# Substitutions in a nanobody against a Flavobacteriales Hpt domain

The surface covered by this binder is mostly helical, with a short stretch of loop, and mixes nonpolar side chains with charged ones. It belongs to an Hpt domain-containing protein from a Flavobacteriales bacterium. Every structure and binding outcome described here comes from computation, not experiment.

Target: MDNAFQQGPVMPVTDLSYLNDLSGGDPAFVVEMIDLFNDKIPEYLQQLENHMLKQDWQEVKALAHTIKPNIDYMGIDNLKEVVRRIEKLAGEETETEEIPALLSKMKEVCSEAIQELRVEADKLR

Starting nanobody: QVQLVESGGGLVQAGGSLRLSCAASGYDGDSENDGWYRQAPGKERELVAGIIISWGYTYYADSVKGRFTISRDNAKNTVYLQMNSLKPEDTAVYYCAAGGEDGPFPRYWGQGTQVTVSS

A model of the two together, with the target as the first chain:
């Protein structure tokens, strides 16, 4: 079990400082943005996966482009390069065999983000 | 290189309407978040309205919800703020802002346009 100690305290994957700075600390605005994120991201990821499986790379590029501001607004810094990499590879239609692993990473981190953000939104309601 | 130019400000009576425009030029990448901010004398600059272009999402400060509408004409690279039912507390310099490729924070700002609402 000593690898569990390597985890230490849970590290948040989100950072709401962008939204707080943008809104001047308005909790209603932050909650609204969180609710939109939690509603839209699963849909976008499903659409991205569907297009990836069909090898519709220009649509994969478009969805990665759409997802970027979501990642940025919620301060999910460890996905910034991932989503931009998907967009680049899909747009160029090069090295597209990397995209499944990048999408798997996005799904994992976004699942954690949604759980964190739900807790934060409940605190602010 | 990016330039944002506001227009449409002026003096208007309470209850009136104005439409602000912000024309953008010189982008070297896509803007995903355009917005309007305002600053009244002696106050900090505050968000008024924003639009996330790729998914058509608009958001508003509570003080303007139901009265102001942000929109964008992609062909003209122009963002608008329709301001209805104006109140004296809406008096401020209004700035348009655009985010860069790398983040949601405004990277580029216009010079501002004055809106004055008289009672």
């Amino acid at each position: 079990m000593d690898n569990a100690f390597q985890q230490g305290p849970v590290m948040p994957v989100t950072d709401l400082s962008y939204l707080n700075d943008l809104s001047g600390g308005d909790p209603a605005f932050v909650v609204e943005m969180i609710d939109l994120f939690n509603d839209k991201i699963p849909e976008y990821l499903q659409q991205l996966e569907n297009h990836m499986l069909k090898q519709d790379w220009q649509e994969v590029k478009a969805l990665a482009h759409t997802i970027k501001p979501n990642i940025d607004y919620m301060g999910i810094d460890n996905l910034k390069e991932v989503v931009r990499r998907i967009e680049k590879l899909a747009g160029e239609e090069t090295e597209t065999e990397e995209i499944p692993a990048l999408l798997s990473k996005m799904k994992e981190v976004c699942s954690e983000a949604i759980q964190e953000l739900r807790v934060e939104a409940d605190k602010l309601r | 290189q990016v330039q944002l130019v506001e227009s449409g400000g002026g003096l208007v009576q309470a209850g009136g309407s104005l439409r602000l425009s912000c024309a953008a030029s010189g982008y070297d990448g896509d803007s995903e978040n355009d917005g309007w901010y305002r600053q009244a004398p002696g106050k900090e600059r505050e968000l008024v309205a924003g639009i996330i272009i790729s998914w058509g999402y608009t958001y508003y400060a509570d003080s303007v919800k139901g009265r102001f509408t942000i929109s964008r004409d992609n062909a003209k690279n122009t963002v608008y703020l329709q301001m209805n039912s104006l109140k004296p507390e809406d008096t401020a310099v209004y700035y348009c802002a655009a985010g860069g490729e790398d983040g949601p924070f405004p990277r580029y700002w216009g010079q501002g346009t004055q809106v004055t609402v008289s009672s």

Residues are numbered sequentially along each chain, not by an antibody scheme. All substitutions are in the binder, and each variant is compared with the template, the best design so far.

## 1. S54I

Ser54 lies in CDR2 and has no assignable contacts, because the starting design cannot be placed reliably on the target. The predicted grip of the S54I variant tightens. Ile54 rests against target Pro69, and this nonpolar contact probably helps settle the binder. S54I becomes the template.

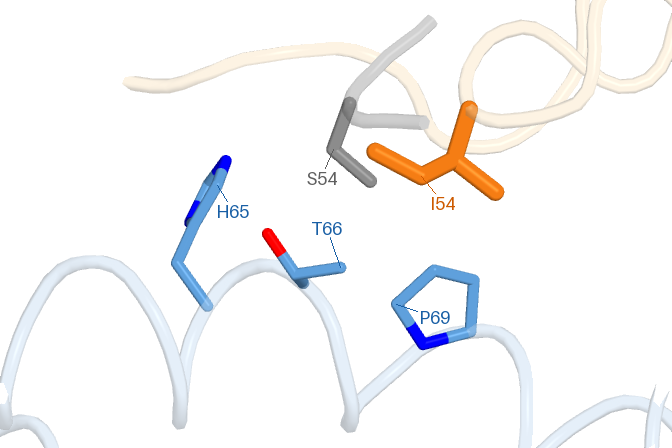
S54I near target His65, Thr66 and Pro69, with the old side chain gray, the new one orange and target residues blue. The close-ups each come from a single predicted structure, whose polar contacts are dashed; a bond that most other predictions lack is treated as absent in the text.

## 2. E101F

Glu101 in CDR3 forms a salt bridge with target Lys68 but also lies near the like-charged target Glu87. In the E101F variant, the modelled hold is weaker. Its position on the target becomes uncertain, suggesting that the salt bridge is worth more than relief from the repulsion.

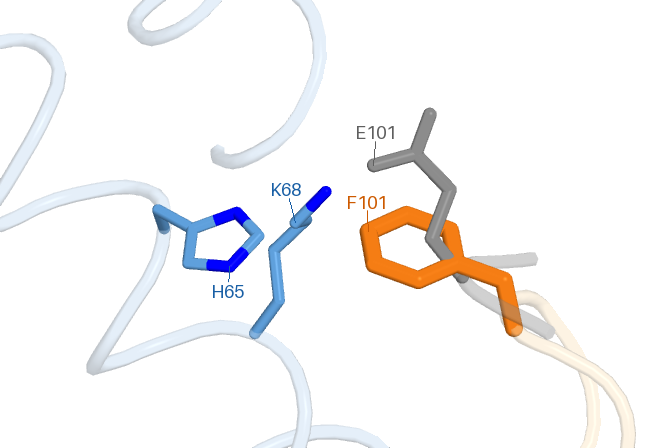
E101F beside target His65 and Lys68.

## 3. N33R

Asn33 in CDR1 hydrogen-bonds to target Tyr18. The prediction for N33R is poorer binding. No dependable binding arrangement emerges, perhaps because arginine is too long for the space asparagine occupies.

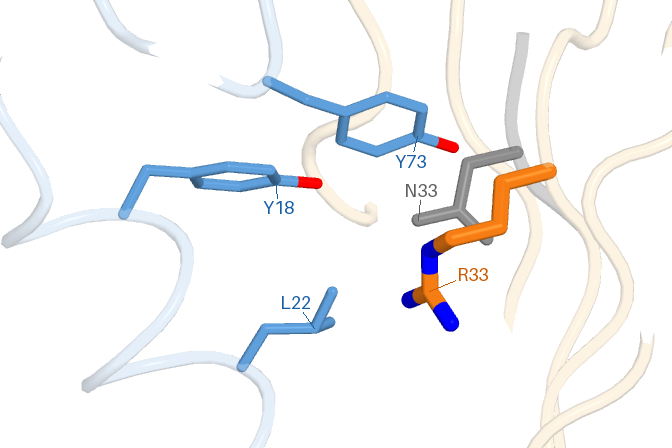
N33R with target Tyr18, Leu22 and Tyr73.

## 4. N33M

Here Asn33, the hydrogen-bond partner of target Tyr18, becomes methionine. N33M is classed as affinity-reducing in the model, and its placement is again unreliable. A charged and a nonpolar replacement both fall short, so the position seems to prefer a compact polar side chain. Asn33 stays.

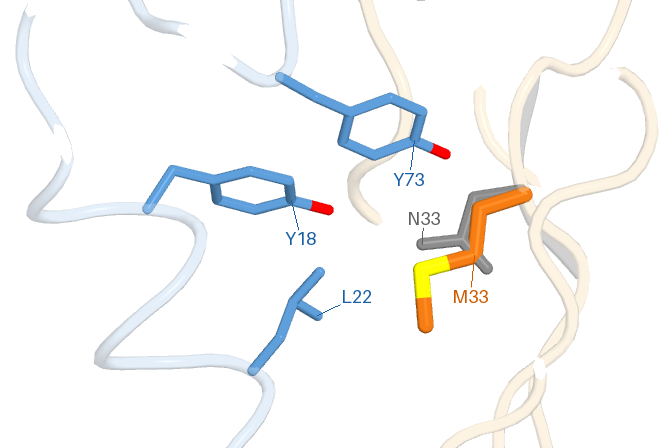
N33M, laid onto the earlier design's pose, with target Tyr18, Leu22 and Tyr73.

## 5. I52Q

Ile52 in CDR2 lies against target Tyr73. The computed grip of the I52Q variant loosens sharply. The model no longer settles on a complex, plausibly because a polar amide is a poor substitute for hydrocarbon against this ring.

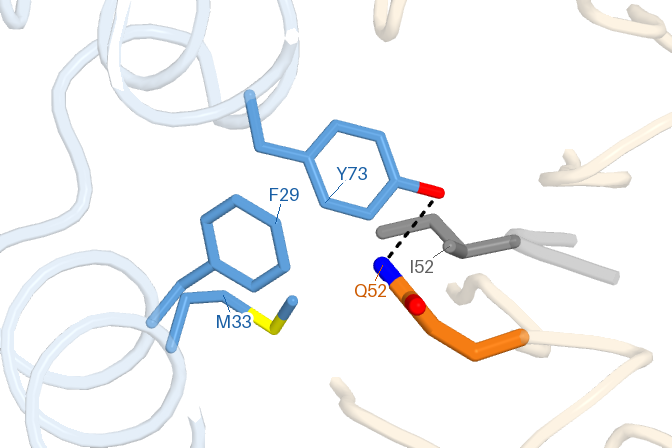
I52Q among target Phe29, Met33 and Tyr73.

## 6. F105I

Phe105 in CDR3 contacts target Tyr18. In the F105I variant, the predicted hold is essentially unchanged. Isoleucine meets the same tyrosine, so nonpolar bulk appears sufficient without an aromatic ring. The template keeps Phe105.

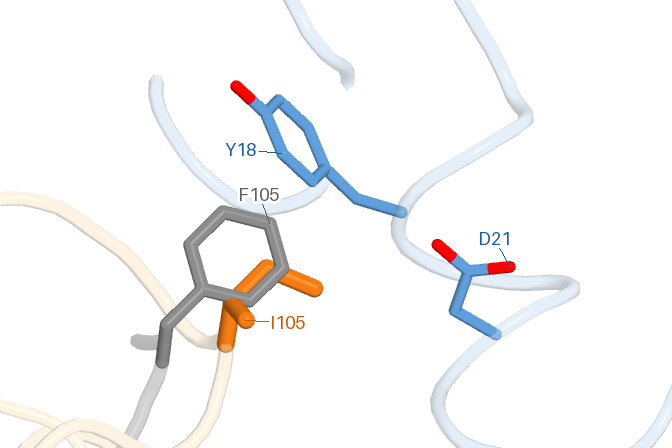
F105I near target Tyr18 and Asp21.

## 7. Y59E

Tyr59 in CDR2 covers target Leu22 and Phe29. For Y59E, the calculation gives much poorer binding. The binder has no well-defined placement, and the likely cause is the exchange of a broad ring for a charge beside two hydrophobic residues.

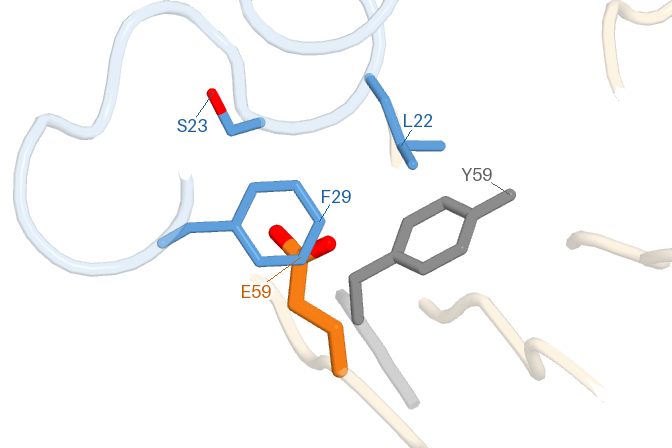
Y59E with target Leu22, Ser23 and Phe29.

## 8. Y59V

Valine now replaces the Tyr59 ring that lies over target Leu22 and Phe29. The model classes Y59V as affinity-reducing, and the binding geometry is again uncertain. The loss is smaller than with glutamate, which suggests that nonpolar character helps but that the ring's reach also matters. Tyr59 is retained.

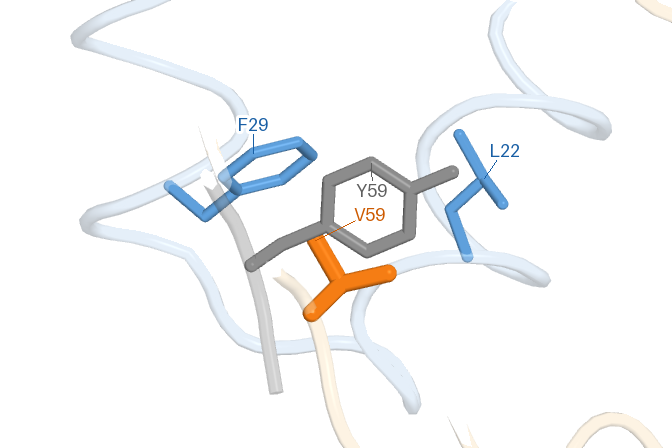
Y59V beside target Leu22 and Phe29.

## 9. G103E

Gly103 in CDR3 only grazes target Asp72 and Arg84. The G103E variant's predicted grip loosens, and no trustworthy complex results. Glutamate might have paired with the arginine, but it may instead repel the aspartate or strain a loop that needs glycine's flexibility.

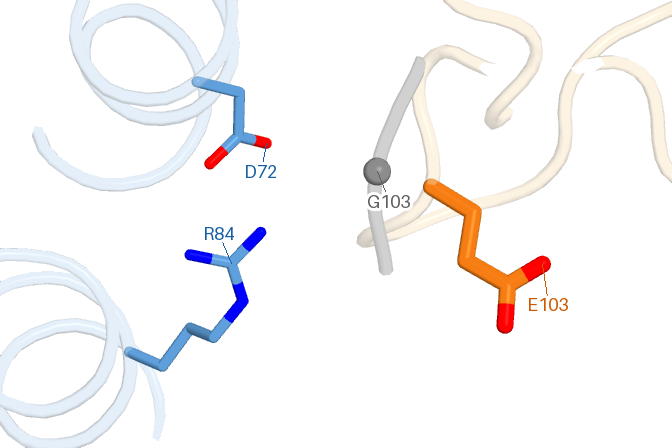
G103E near target Asp72 and Arg84.

## 10. Y57V

Tyr57 in CDR2 contacts target Phe29, Glu32 and Met33, and hydrogen-bonds to that glutamate. In the Y57V variant, the modelled hold is much stronger. Val57 touches the same three residues without the hydrogen bond.

Contacts also shift elsewhere. Binder Glu32 gains contact with target Tyr73, binder Tyr59 reaches target Ser23, and binder Asp102 forms a salt bridge with target Arg84. Binder Trp55 leaves target Tyr73, while binder Asn33 and the Pro104 backbone lose their hydrogen bonds to target Tyr18. The smaller side chain probably lets the whole binder seat better. The template becomes S54I + Y57V.

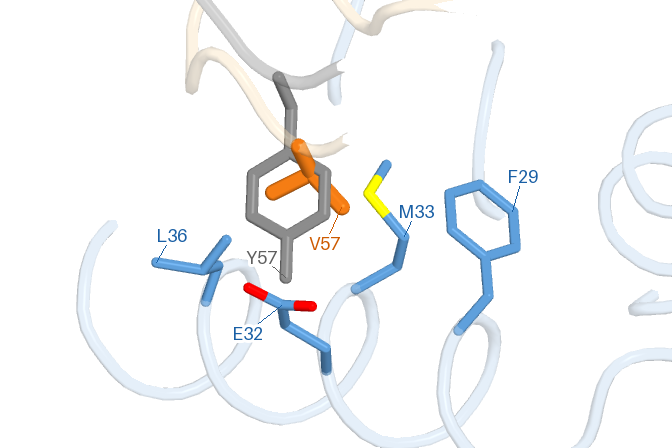
Y57V with target Phe29, Glu32, Met33 and Leu36.

## 11. W55M

Trp55 in CDR2 sits against target Met33 and Leu36. Poorer binding is predicted for W55M. Methionine keeps both partners and adds target Asn70 and Tyr73, but binder Glu32, Ile54 and Tyr59 lose contact with target Asp72, Tyr73 and Ser23, respectively. The rigid indole may brace the interface better than a flexible chain, even one with more neighbours.

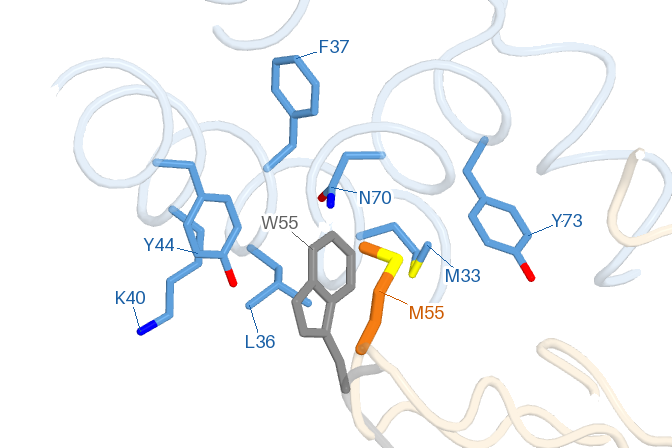
W55M among target Met33, Leu36, Phe37, Lys40, Tyr44, Asn70 and Tyr73.

## 12. E32D

Binder Glu32 in CDR1 touches target Pro69, Tyr73 and the like-charged Asp72, and makes a backbone hydrogen bond with that tyrosine. E32D is computed to be about affinity-neutral. Asp32 clears target Asp72 while still touching target Pro69 and hydrogen-bonding to Tyr73, but binder Ile54 loses contact with the latter two. These effects may cancel, and the template is unchanged.

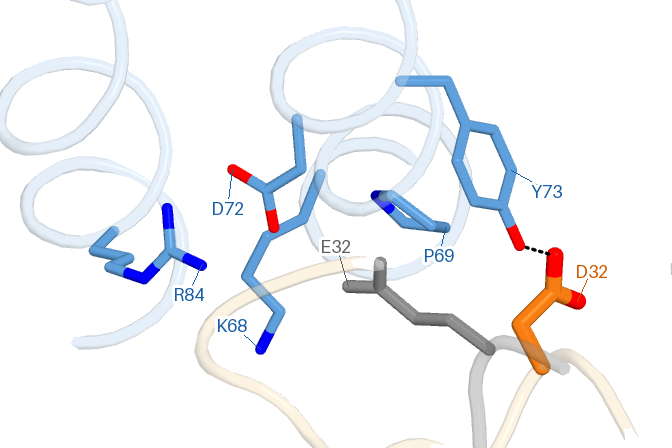
E32D near target Lys68, Pro69, Asp72, Tyr73 and Arg84.

## 13. E32Y

Binder Glu32, beside target Pro69, Asp72 and Tyr73, now becomes tyrosine. The predicted grip of the E32Y variant neither tightens nor loosens appreciably. Tyr32 preserves these contacts and the backbone bond, and replaces the repulsion from target Asp72 with a hydrogen bond. The contacts do not explain why this brings no gain. Glu32 remains.

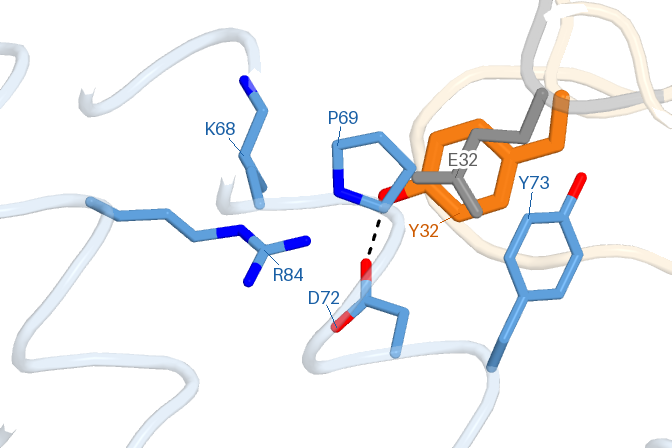
E32Y near target Lys68, Pro69, Asp72, Tyr73 and Arg84.

## 14. V57R

Val57 nestles against target Phe29, Glu32 and Met33. In the V57R variant, the computed hold is weaker. Arginine forms a salt bridge with target Glu32 and touches Met33 and Leu36, but leaves Phe29. Binder Trp55 regains target Tyr73 and binder Tyr59 loses target Ser23, reversing two shifts seen with Y57V. As with tyrosine, a polar bond apparently cannot compensate for a large side chain here.

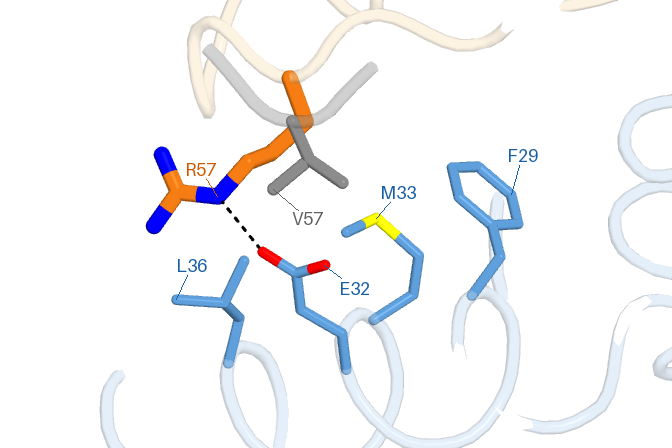
V57R with target Phe29, Glu32, Met33 and Leu36.

## 15. I52V

In the current template, Ile52 contacts target Phe29, Met33 and Tyr73. The prediction for I52V is greatly improved binding. Valine keeps all three partners with one carbon fewer. Target Tyr73 now touches and hydrogen-bonds to binder Asn33, while losing side-chain contact with binder Glu32 and Ile54. Together with I52Q, this suggests a hydrophobic site with limited room. I52V joins the template.

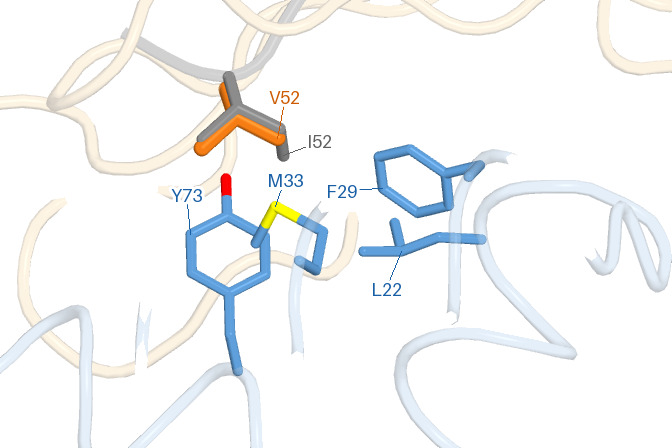
I52V among target Leu22, Phe29, Met33 and Tyr73.

## 16. E32W

Binder Glu32 now touches target Pro69 and Asp72, keeps its backbone bond with Tyr73, and forms a salt bridge with Arg84. The model classes E32W as affinity-reducing. Tryptophan adds contact with target Lys68 but cannot make the salt bridge. Binder Pro104 gains target Tyr18, whereas binder Asn33 loses packing against target Tyr73, and binder Glu101 loses its bonds with target Lys68 and Arg84. Since tyrosine was tolerated in the earlier template, the larger indole may be disturbing this polar network. The substitution is not kept.

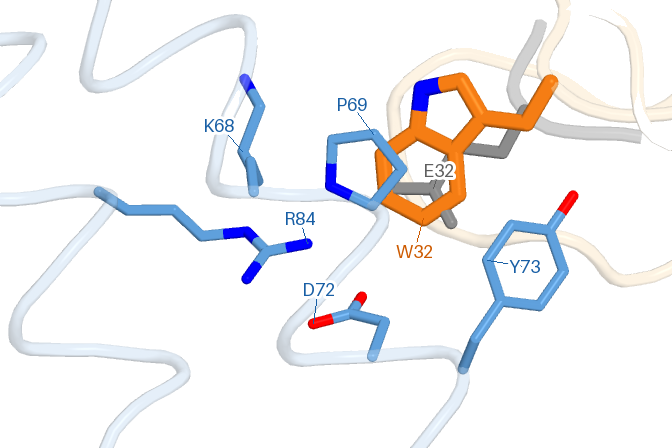
E32W near target Lys68, Pro69, Asp72, Tyr73 and Arg84.

## What the target wants from a binder

The best design is I52V + S54I + Y57V, which has a confidently modelled interface and is predicted to bind far better than the start.

Final nanobody: QVQLVESGGGLVQAGGSLRLSCAASGYDGDSENDGWYRQAPGKERELVAGIVIIWGVTYYADSVKGRFTISRDNAKNTVYLQMNSLKPEDTAVYYCAAGGEDGPFPRYWGQGTQVTVSS

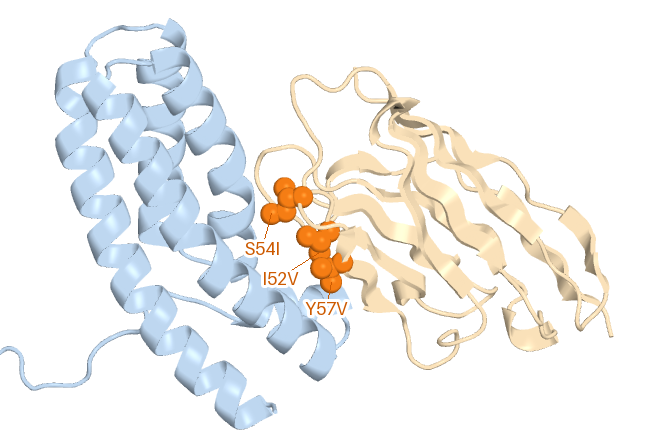
The final complex, with the target pale blue, the binder pale orange and the side chains that differ from the start as orange spheres.

The predictions favor a closely fitted hydrophobic CDR2. Small, branched valines at binder positions 52 and 57 suit target Phe29 and Met33, while isoleucine at 54 covers target Pro69. Large rings are preferred at 55, against target Met33, Leu36, Phe37 and Asn70, and at 59, against target Leu22, Ser23 and Phe29. Binder position 105, beside target Tyr18, accepts phenylalanine or isoleucine.

Around this core, the model favors keeping binder Asn33 next to target Tyr73, Gly103 in CDR3, and Glu101 paired with target Lys68. Binder Glu32 and Asp102 both pair with target Arg84, although position 32 tolerated aspartate and tyrosine in an earlier template.

The predictions argue against glutamine at 52, long side chains at 33 or 57, loss of the ring at 55 or 59, loss of the acid at 101, glutamate at 103 and tryptophan at 32. On this surface, fit appears to matter more than an extra hydrogen bond or salt bridge.